# Mutating a nanobody against a NifU family protein

The target was a NifU family protein from an Actinomycetes bacterium, and the sequence used may be one domain of it.

Target sequence: MSEQATLIEGNLTDLSTALAADGYRLSVADVSAHGLRLDIEALSDACPDCLVPPPVMETIVRAAIPDADRFTTIDITYPEAATTHG

Starting nanobody: QVQLVESGGGLVQAGGSLRLSCAASGRTDSIFATGWFRQAPGKERDIVAAIIITFGVTYYADSVKGRFTISRDNAKNTVYLQMNSLKPEDTAVYYCNAIARGYETGRRYRSWGQGTQVTVSS

The predicted pose of the binder on its target:
Amino acid sequence: MSEQATLIEGNLTDLSTALAADGYRLSVADVSAHGLRLDIEALSDACPDCLVPPPVMETIVRAAIPDADRFTTIDITYPEAATTHG
Amino acid sequence: QVQLVESGGGLVQAGGSLRLSCAASGRTDSIFATGWFRQAPGKERDIVAAIIITFGVTYYADSVKGRFTISRDNAKNTVYLQMNSLKPEDTAVYYCNAIARGYETGRRYRSWGQGTQVTVSS
Repeated sequence: MSEQATLIEGNLTDLSTALAADGYRLSVADVSAHGLRLDIEALSDACPDCLVPPPVMETIVRAAIPDADRFTTIDITYPEAATTHG
Repeated sequence: QVQLVESGGGLVQAGGSLRLSCAASGRTDSIFATGWFRQAPGKERDIVAAIIITFGVTYYADSVKGRFTISRDNAKNTVYLQMNSLKPEDTAVYYCNAIARGYETGRRYRSWGQGTQVTVSS
């Protein structure tokens, strides 16, 4: 579980770097044989309306992961709007 | 600022084709994602297709895969949506969209066109 998550995080380094430049943190929430869950957290100065829609983000993630087709589902949790309580 | 202008909409019979254009002007060198959304009457605006320039990926909604093709002409700063095998359920206002980075602020922002009507008769 955690070894798979570490490998996935490595594959996503370029995406994580791009998101961090916009004030977002990407993390792996769960990895299973056929499922992947990612979280995007808004940090200070994040632009709340600048993220691509979740299905578009999924396409980017699948392109970054070798053998991404093994994941029947990739669920990406987006941060709430600007009114979100931390 | 990036300004977006759509064209190419109209009335077409089911099974027909249309090609939408989205011309970008202004600070177009800062665009890293662009695409098309659509909004049918009484519904929310939904993503149709997108090009993510920085990662070199293309996205299509399942409802349009195999029928619609998004492409970009970098020299003209224009994005196209070729729509084939059109169905009545494709009837909507189609909006071009771009995500760009503000040169002075470094912050990303989203820009929308005014929309172009596509009507597919059965």

Numbering runs sequentially along each chain, without an antibody scheme. The target's site had a largely hydrophobic part, including Leu15, Pro53, Pro55, Val56 and Ile60, and an acidic part around Asp22, Asp45 and Asp49. The nanobody's framework and CDR2 loop met the first, and its CDR3 loop met the second. All structures and binding outcomes here were predicted by computer from a modelled interface, not measured.

## 1. Positions 50, 99 and 110

The binder received tyrosine in place of Ala50, asparagine in place of Ile99 and valine in place of Arg110. Ala50 had no steady contact, Ile99 grazed target Cys50 and Val52, and Arg110 hydrogen-bonded to the target backbone at Asp49 and Leu51.

Predicted binding was weaker, and the binder could not be placed reliably. Valine cannot make arginine's side-chain hydrogen bonds, which may have contributed.

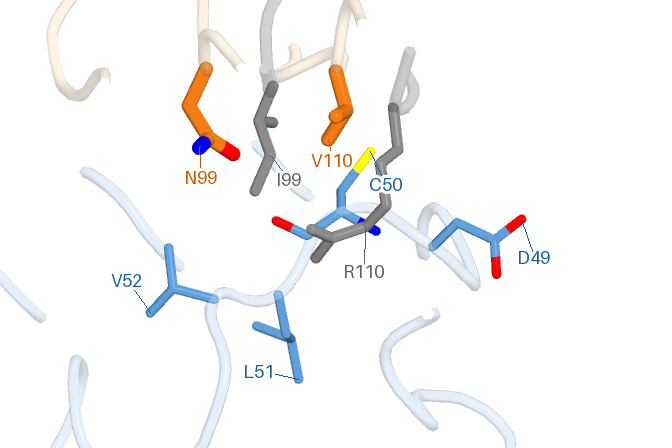
Valine in place of Arg110 and asparagine in place of Ile99 (old side chains gray, new orange), with target Asp49 to Val52 in blue. Throughout, dashed lines are the polar contacts of just the one model drawn; some don't hold up in repeat predictions, and the text doesn't count them.

## 2. Positions 52, 57 and 101

This design put methionine in place of Ile52, tyrosine in place of Val57 and asparagine in place of Arg101. Ile52 had rested against target Val56 and Ile60, Val57 against target Thr59 and Ile60, and Arg101 had brushed target Ala21.

Predicted binding was much weaker. No dependable pose emerged, so crowding by the larger tyrosine was only a possibility.

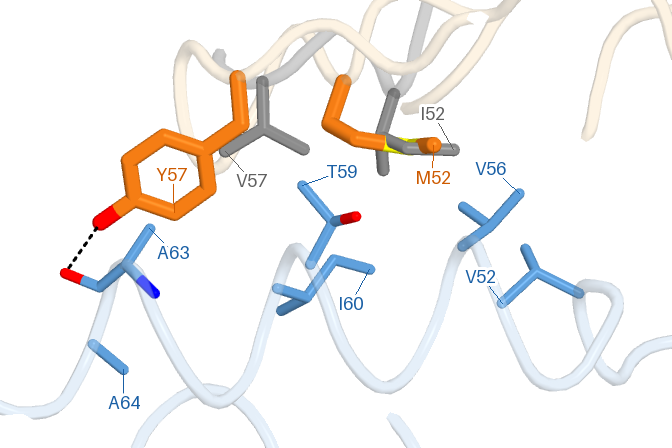
Methionine in place of Ile52 and tyrosine in place of Val57, near target Val56, Thr59 and Ile60.

## 3. Positions 33, 59 and 110

Next came leucine in place of Ala33, valine in place of Tyr59 and phenylalanine in place of Arg110. Ala33 had no regular partner, Tyr59 covered target Pro55 and Val56, and Arg110 bonded to the target backbone.

Predicted binding weakened sharply, leaving the pose uncertain. Losing either the aromatic cover or the hydrogen bonds could have been costly.

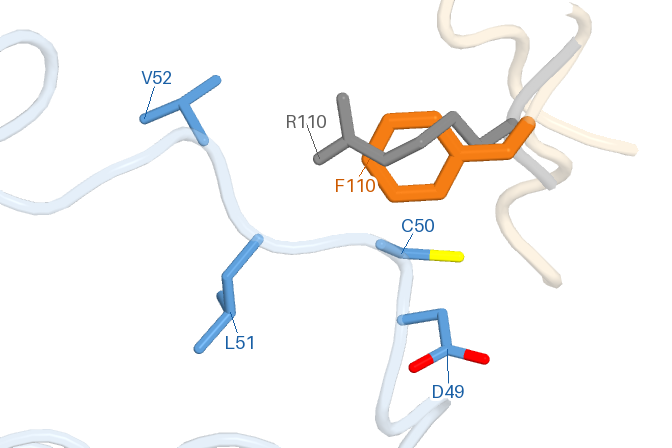
Phenylalanine in place of Arg110, laid onto the earlier pose beside target Asp49 to Val52.

## 4. Positions 57 and 101

The mutations were alanine in place of Val57, which touched target Thr59 and Ile60, and valine in place of Arg101, which skimmed target Ala21.

The result was much weaker predicted binding, without a trustworthy pose. Alanine may have been too small to cover the target helix, but neither mutation was tested alone.

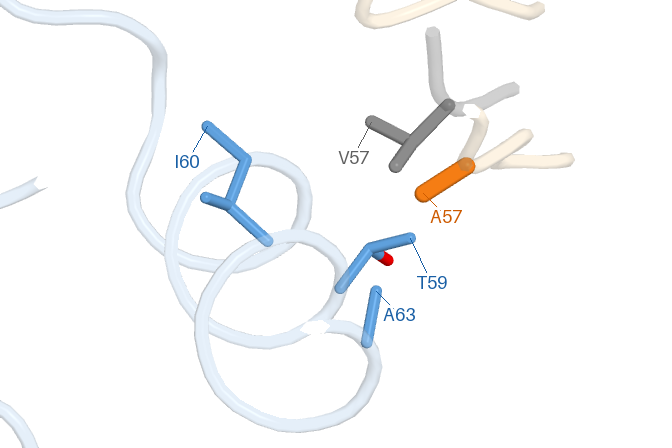
Alanine in place of Val57, with target Thr59, Ile60 and Ala63.

## 5. Positions 58, 101 and 108

This design combined alanine in place of Thr58, glutamate in place of Arg101 and tyrosine in place of Arg108. The first two had lightly touched target Thr59 and Ala21, respectively. Arg108 had formed a salt bridge with target Asp22 and leaned on target Cys50.

Binding was predicted to be weaker, and the pose was unresolved. Removing positive charges and adding a negative one plausibly suited this acidic region poorly.

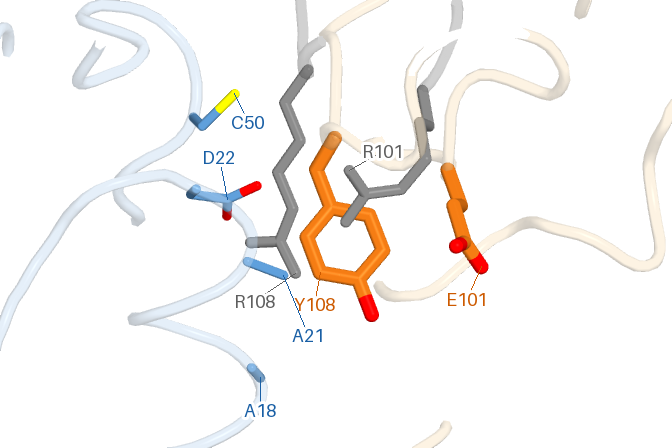
Tyrosine in place of Arg108 and glutamate in place of Arg101, near target Ala21, Asp22 and Cys50.

## 6. Positions 59, 99 and 110

The binder took tryptophan in place of Tyr59, leucine in place of Ile99 and histidine in place of Arg110. Tyr59 had lain against target Pro55 and Val56, while the others met the target loop from Asp49 to Val52.

Predicted binding came out weaker, with no reliable pose to inspect. Histidine perhaps lacked the reach for arginine's backbone bonds. The starting nanobody remained the current lead.

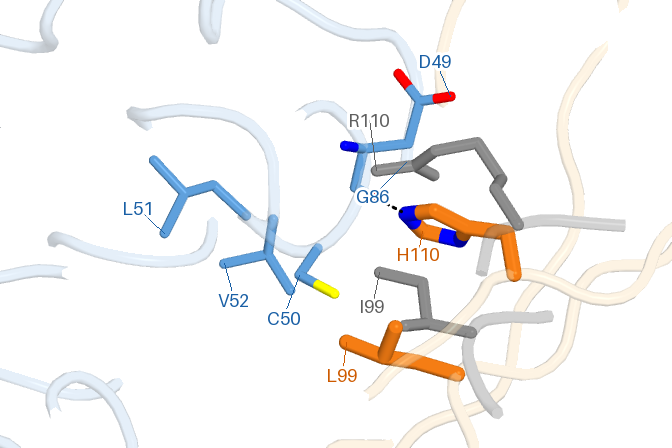
Histidine in place of Arg110 and leucine in place of Ile99, beside target Asp49 to Val52.

## 7. Positions 108 and 110

Lysine went in place of both Arg108, the partner of target Asp22 and Cys50, and Arg110, which bonded to the backbone of target Asp49 and Leu51.

Predicted binding was much stronger, and this design became the current lead. Lys108 kept the salt bridge and packing, while Lys110 settled against target Asp49 without the backbone bonds. Lysine retains the positive charge with a smaller tip and may have fitted better, although the contacts did not explain so large a gain.

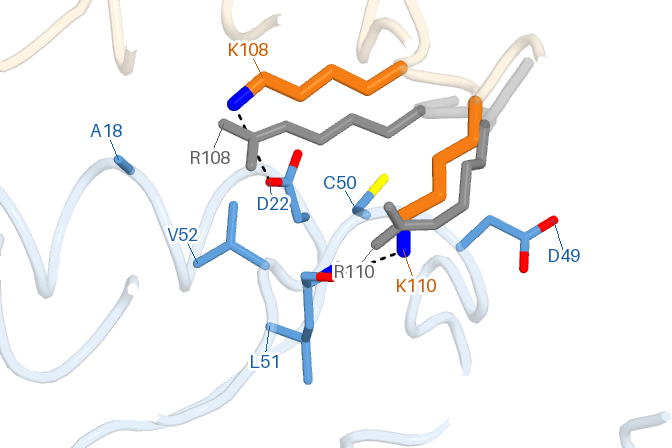
Lysine in place of Arg108 and Arg110, with target Asp22, Asp49, Cys50 and Leu51.

## 8. Positions 55, 57 and 99

The current lead received leucine in place of Phe55, proline in place of Val57 and leucine in place of Ile99. Phe55 had covered target Asp14, Leu15 and Ile60, Val57 met target Thr59, and Ile99 grazed target Cys50 and Val52.

Predicted binding was far weaker. The binder shifted, bringing Leu55 and Pro57 against target Ala63 and breaking Lys108's salt bridge, while Leu99 made only glancing contacts. Losing the ring or constraining CDR2 with proline may have unseated it.

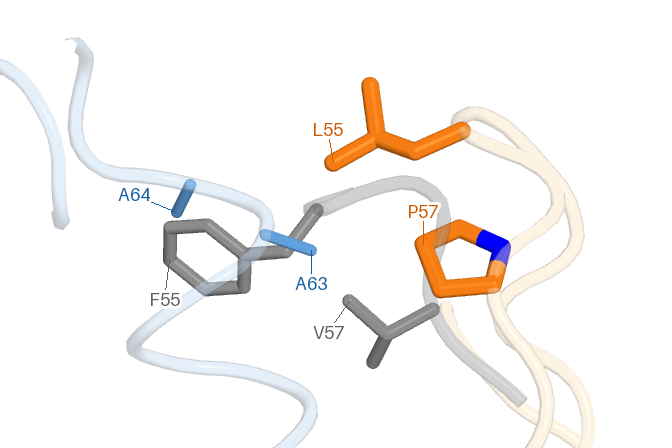
Leucine in place of Phe55 and proline in place of Val57, near target Ala63 and Ala64, with the old binder laid onto the new pose.

## 9. Position 103

The only mutation was arginine in place of Tyr103, which had no steady target contact.

Much weaker predicted binding followed. Arg103 hydrogen-bonded to the backbone of target Asp45, but the pose moved, separating binder Phe37 from target Pro53 and binder Ile47 from target Val56. The new bond apparently did not repay the lost packing.

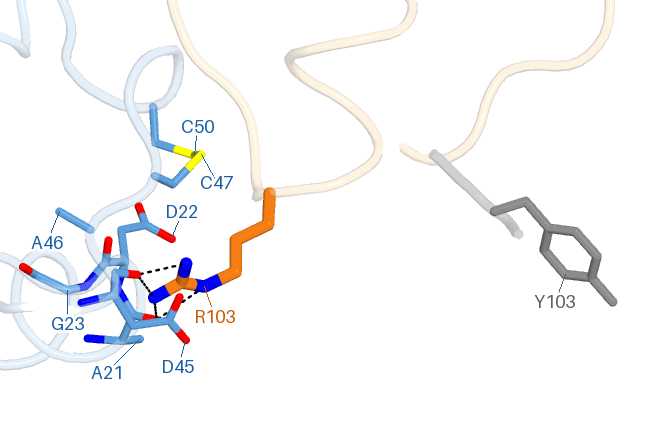
Arginine in place of Tyr103, near target Asp22 and Asp45, with the old binder laid onto the new pose.

## 10. Positions 102, 104 and 108

This design had serine in place of Gly102, arginine in place of Glu104 and arginine in place of Lys108. Only Lys108 had steady partners, target Asp22 and Cys50.

Predicted binding was weaker. Arg108 kept those partners, Ser102 and Arg104 found none, and binder Arg101 gained a salt bridge to target Asp22. These contacts left the decline unexplained.

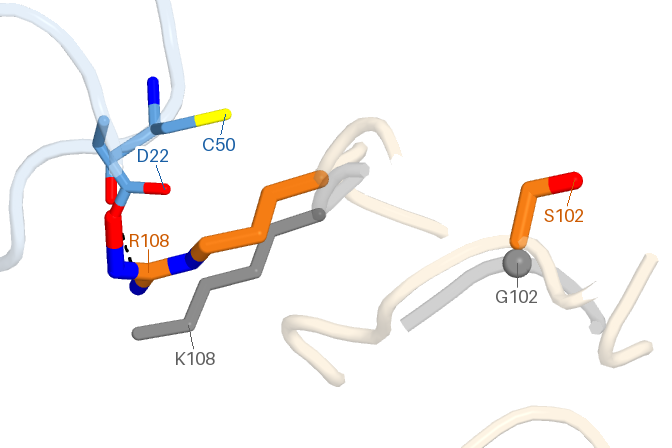
Arginine in place of Lys108 and serine in place of Gly102, with target Asp22 and Cys50.

## 11. Positions 57, 108 and 110

The mutations were tyrosine in place of Val57, threonine in place of Lys108 and isoleucine in place of Lys110. Val57 had touched target Thr59, and the lysines had met target Asp22, Asp49 and Cys50.

Predicted binding weakened greatly. In a shifted pose, Tyr57 reached target Thr59, Arg62 and Ala63, Thr108 hydrogen-bonded to target Asp22, and Ile110 lay against target Val52. Binder Ile47 and Ile52 both left target Val56. That rearrangement, or the loss of both positive charges, could account for the result.

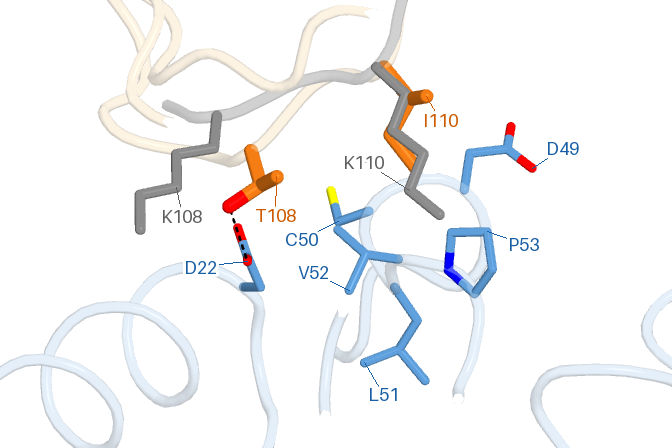
Threonine in place of Lys108 and isoleucine in place of Lys110, near target Asp22, Asp49 and Val52, with the old binder laid onto the new pose.

## 12. Positions 30, 99 and 108

Glycine went in place of Ser30, and arginine in place of both Ile99 and Lys108. Ser30 had no lasting contact, Ile99 brushed target Cys50 and Val52, and Lys108 paired with target Asp22.

The design showed weaker predicted binding. Arg99 bonded to the target backbone from Asp49 to Leu51 and Arg108 kept the salt bridge, but binder Ile47 lost target Val56. Added polar bonds may again have come at the expense of packing.

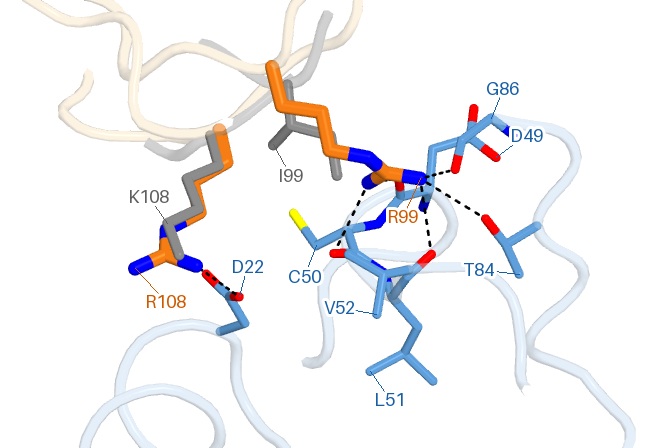
Arginine in place of Lys108 and Ile99, with target Asp22 and Asp49 to Val52.

## 13. Positions 59 and 99

This design put tryptophan in place of Tyr59, which covered target Pro55 and Val56, and valine in place of Ile99, which skimmed target Cys50 and Val52.

Binding was predicted to be much weaker. Trp59 added target Thr59 to its contacts, Val99 had no steady partner, and binder Phe37 and Ile47 lost target Pro53 and Val56, respectively. The larger ring may have propped the framework away.

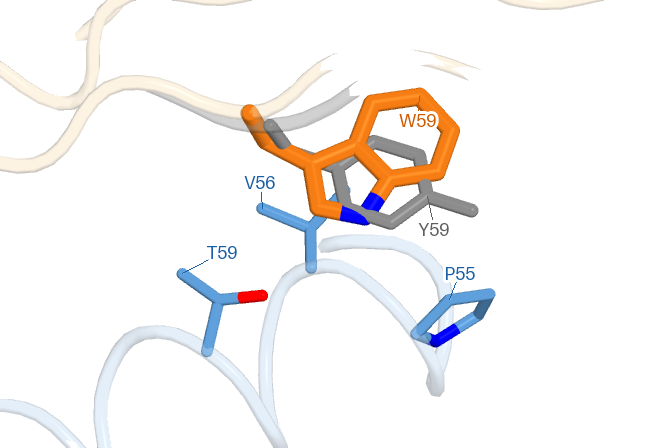
Tryptophan in place of Tyr59, beside target Pro55, Val56 and Thr59.

## 14. Position 99

The binder took lysine in place of Ile99, whose contact with target Cys50 and Val52 was slight.

Predicted binding became much weaker, even though Lys99 hydrogen-bonded to the backbone of target Asp49 and packing increased elsewhere. The contacts did not explain this. One possibility was the cost of partly shielding a charge from water.

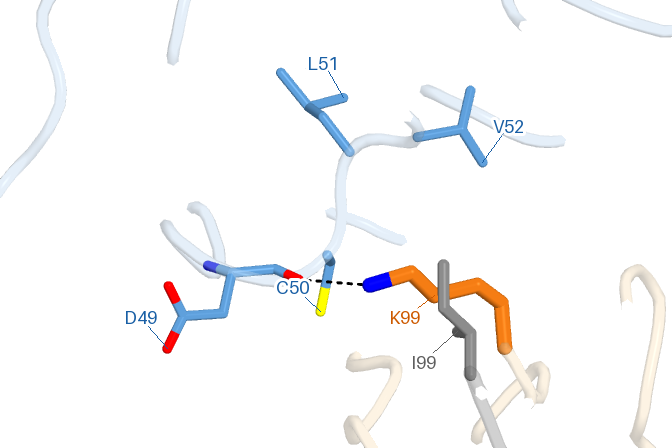
Lysine in place of Ile99, with target Asp49 to Val52.

## 15. Positions 103, 104 and 108

Next came arginine in place of Tyr103, lysine in place of Glu104 and serine in place of Lys108. Of the old residues, only Lys108 consistently engaged the target, at Asp22 and Cys50.

Predicted binding was stronger, and all three mutations entered the current lead. Ser108 hydrogen-bonded to target Asp22 through both backbone and side chain and still touched target Cys50, while binder Arg101 took over the salt bridge. Arg103 and Lys104 made no steady contacts, though their charge may have complemented the acidic target. Since Arg103 alone had been unfavorable, the gain seemed to depend on its companions.

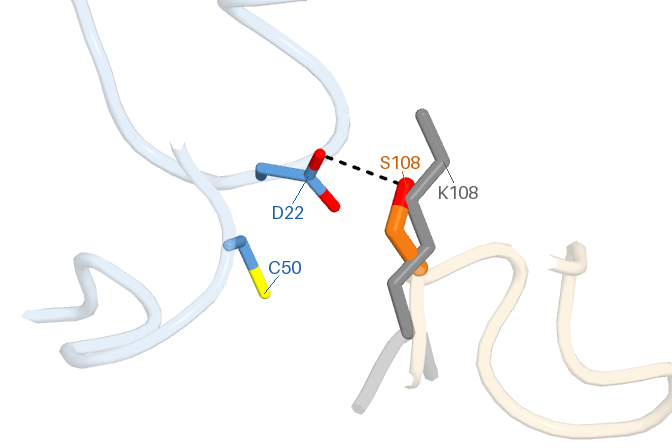
Serine in place of Lys108, with target Asp22 and Cys50.

## 16. Position 108

The single mutation was aspartate in place of Ser108, the hydrogen-bonding partner of target Asp22.

Predicted binding was far weaker. Asp108 held no steady contact, the pose shifted, binder Arg101 lost its salt bridge and binder Ile47 left target Pro53. Repulsion between the two aspartates was the likely cause.

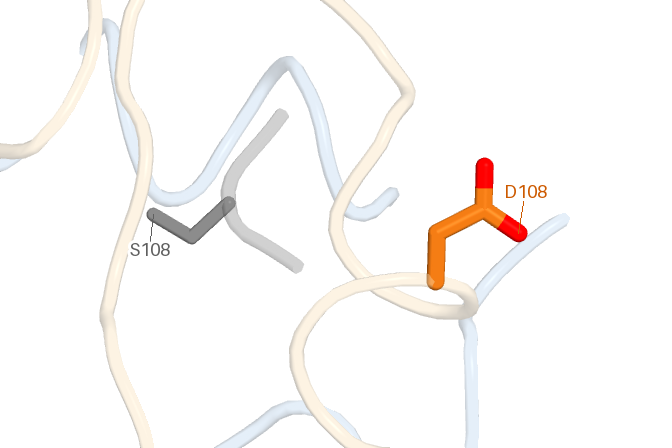
Aspartate in place of Ser108, with the old binder laid onto the new pose.

## 17. Positions 57 and 110

This design used threonine in place of Val57, which touched target Thr59, and glutamine in place of Lys110. In the current lead, Lys110 formed a salt bridge with target Asp49, bonded to the backbone of target Leu51 and touched target Gly86.

The pair gave much weaker predicted binding. Thr57 met target Thr59 and Ala63, while Gln110 bonded only to the backbone of target Asp49. Losing the salt bridge probably mattered, although the more polar threonine could also have contributed.

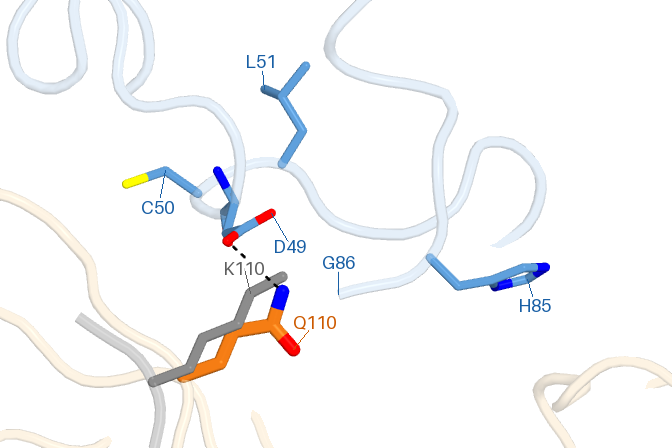
Glutamine in place of Lys110, near target Asp49, Leu51 and Gly86.

## 18. Position 32

Histidine went in place of Phe32, a CDR1 residue without a steady target contact.

Predicted binding grew stronger, and the mutation was kept. His32 also found no regular partner, and binder Phe37 lost a contact with target Gly86, so the interface offered no clear explanation.

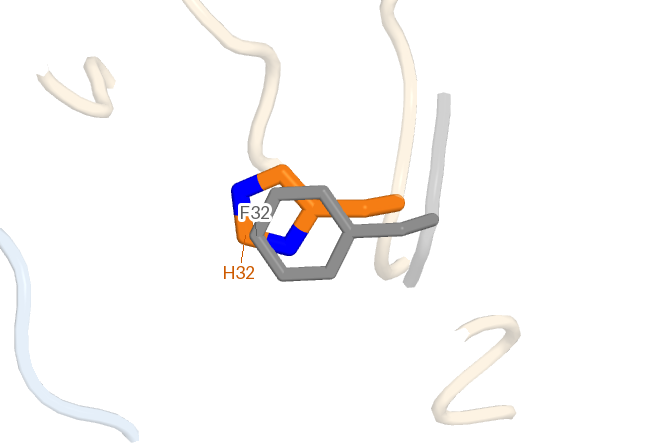
Histidine in place of Phe32, with no target residue close enough to draw.

## What the predictions favor

Design 18 was the best overall, with much stronger predicted binding than the starting nanobody. It carried the new residues His32, Arg103, Lys104, Ser108 and Lys110.

Final nanobody: QVQLVESGGGLVQAGGSLRLSCAASGRTDSIHATGWFRQAPGKERDIVAAIIITFGVTYYADSVKGRFTISRDNAKNTVYLQMNSLKPEDTAVYYCNAIARGRKTGRSYKSWGQGTQVTVSS

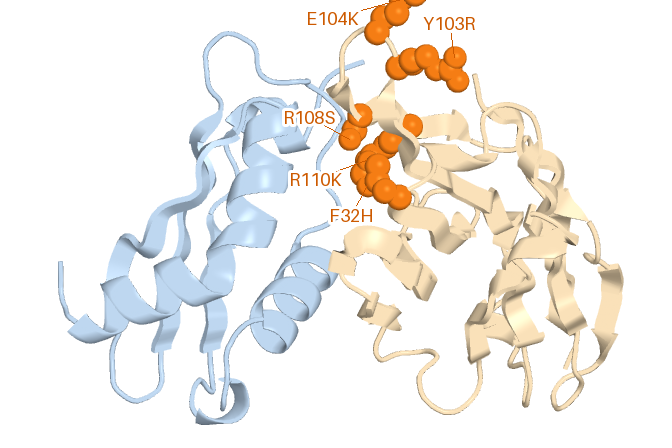
The final complex, with the target pale blue, the binder pale orange and side chains that differ from the start as orange spheres.

On the hydrophobic part of the site, the predictions favor keeping the original aromatic and branched side chains. Binder Phe37 and Ile47 covered target Pro53, while binder Ile47, Ile52 and Tyr59 surrounded target Val56. Binder Phe55 and Val57 extended this packing across target Leu15, Ala18, Thr59 and Ile60. Every design that altered CDR2 had weaker predicted binding, though each carried several mutations.

On the acidic part, they favor well-placed positive charges and hydrogen-bond donors. Target Asp22 accepted a small hydroxyl residue at binder position 108 alongside a salt bridge from binder Arg101. Binder Arg107 paired with target Asp45, and binder Lys110 with target Asp49.

The predictions argue against a negative charge at binder position 108, a positive charge at 99 and, less directly, an uncharged residue at 110. They also discourage gaining new contacts at the cost of the framework's packing against target Pro53 and Val56.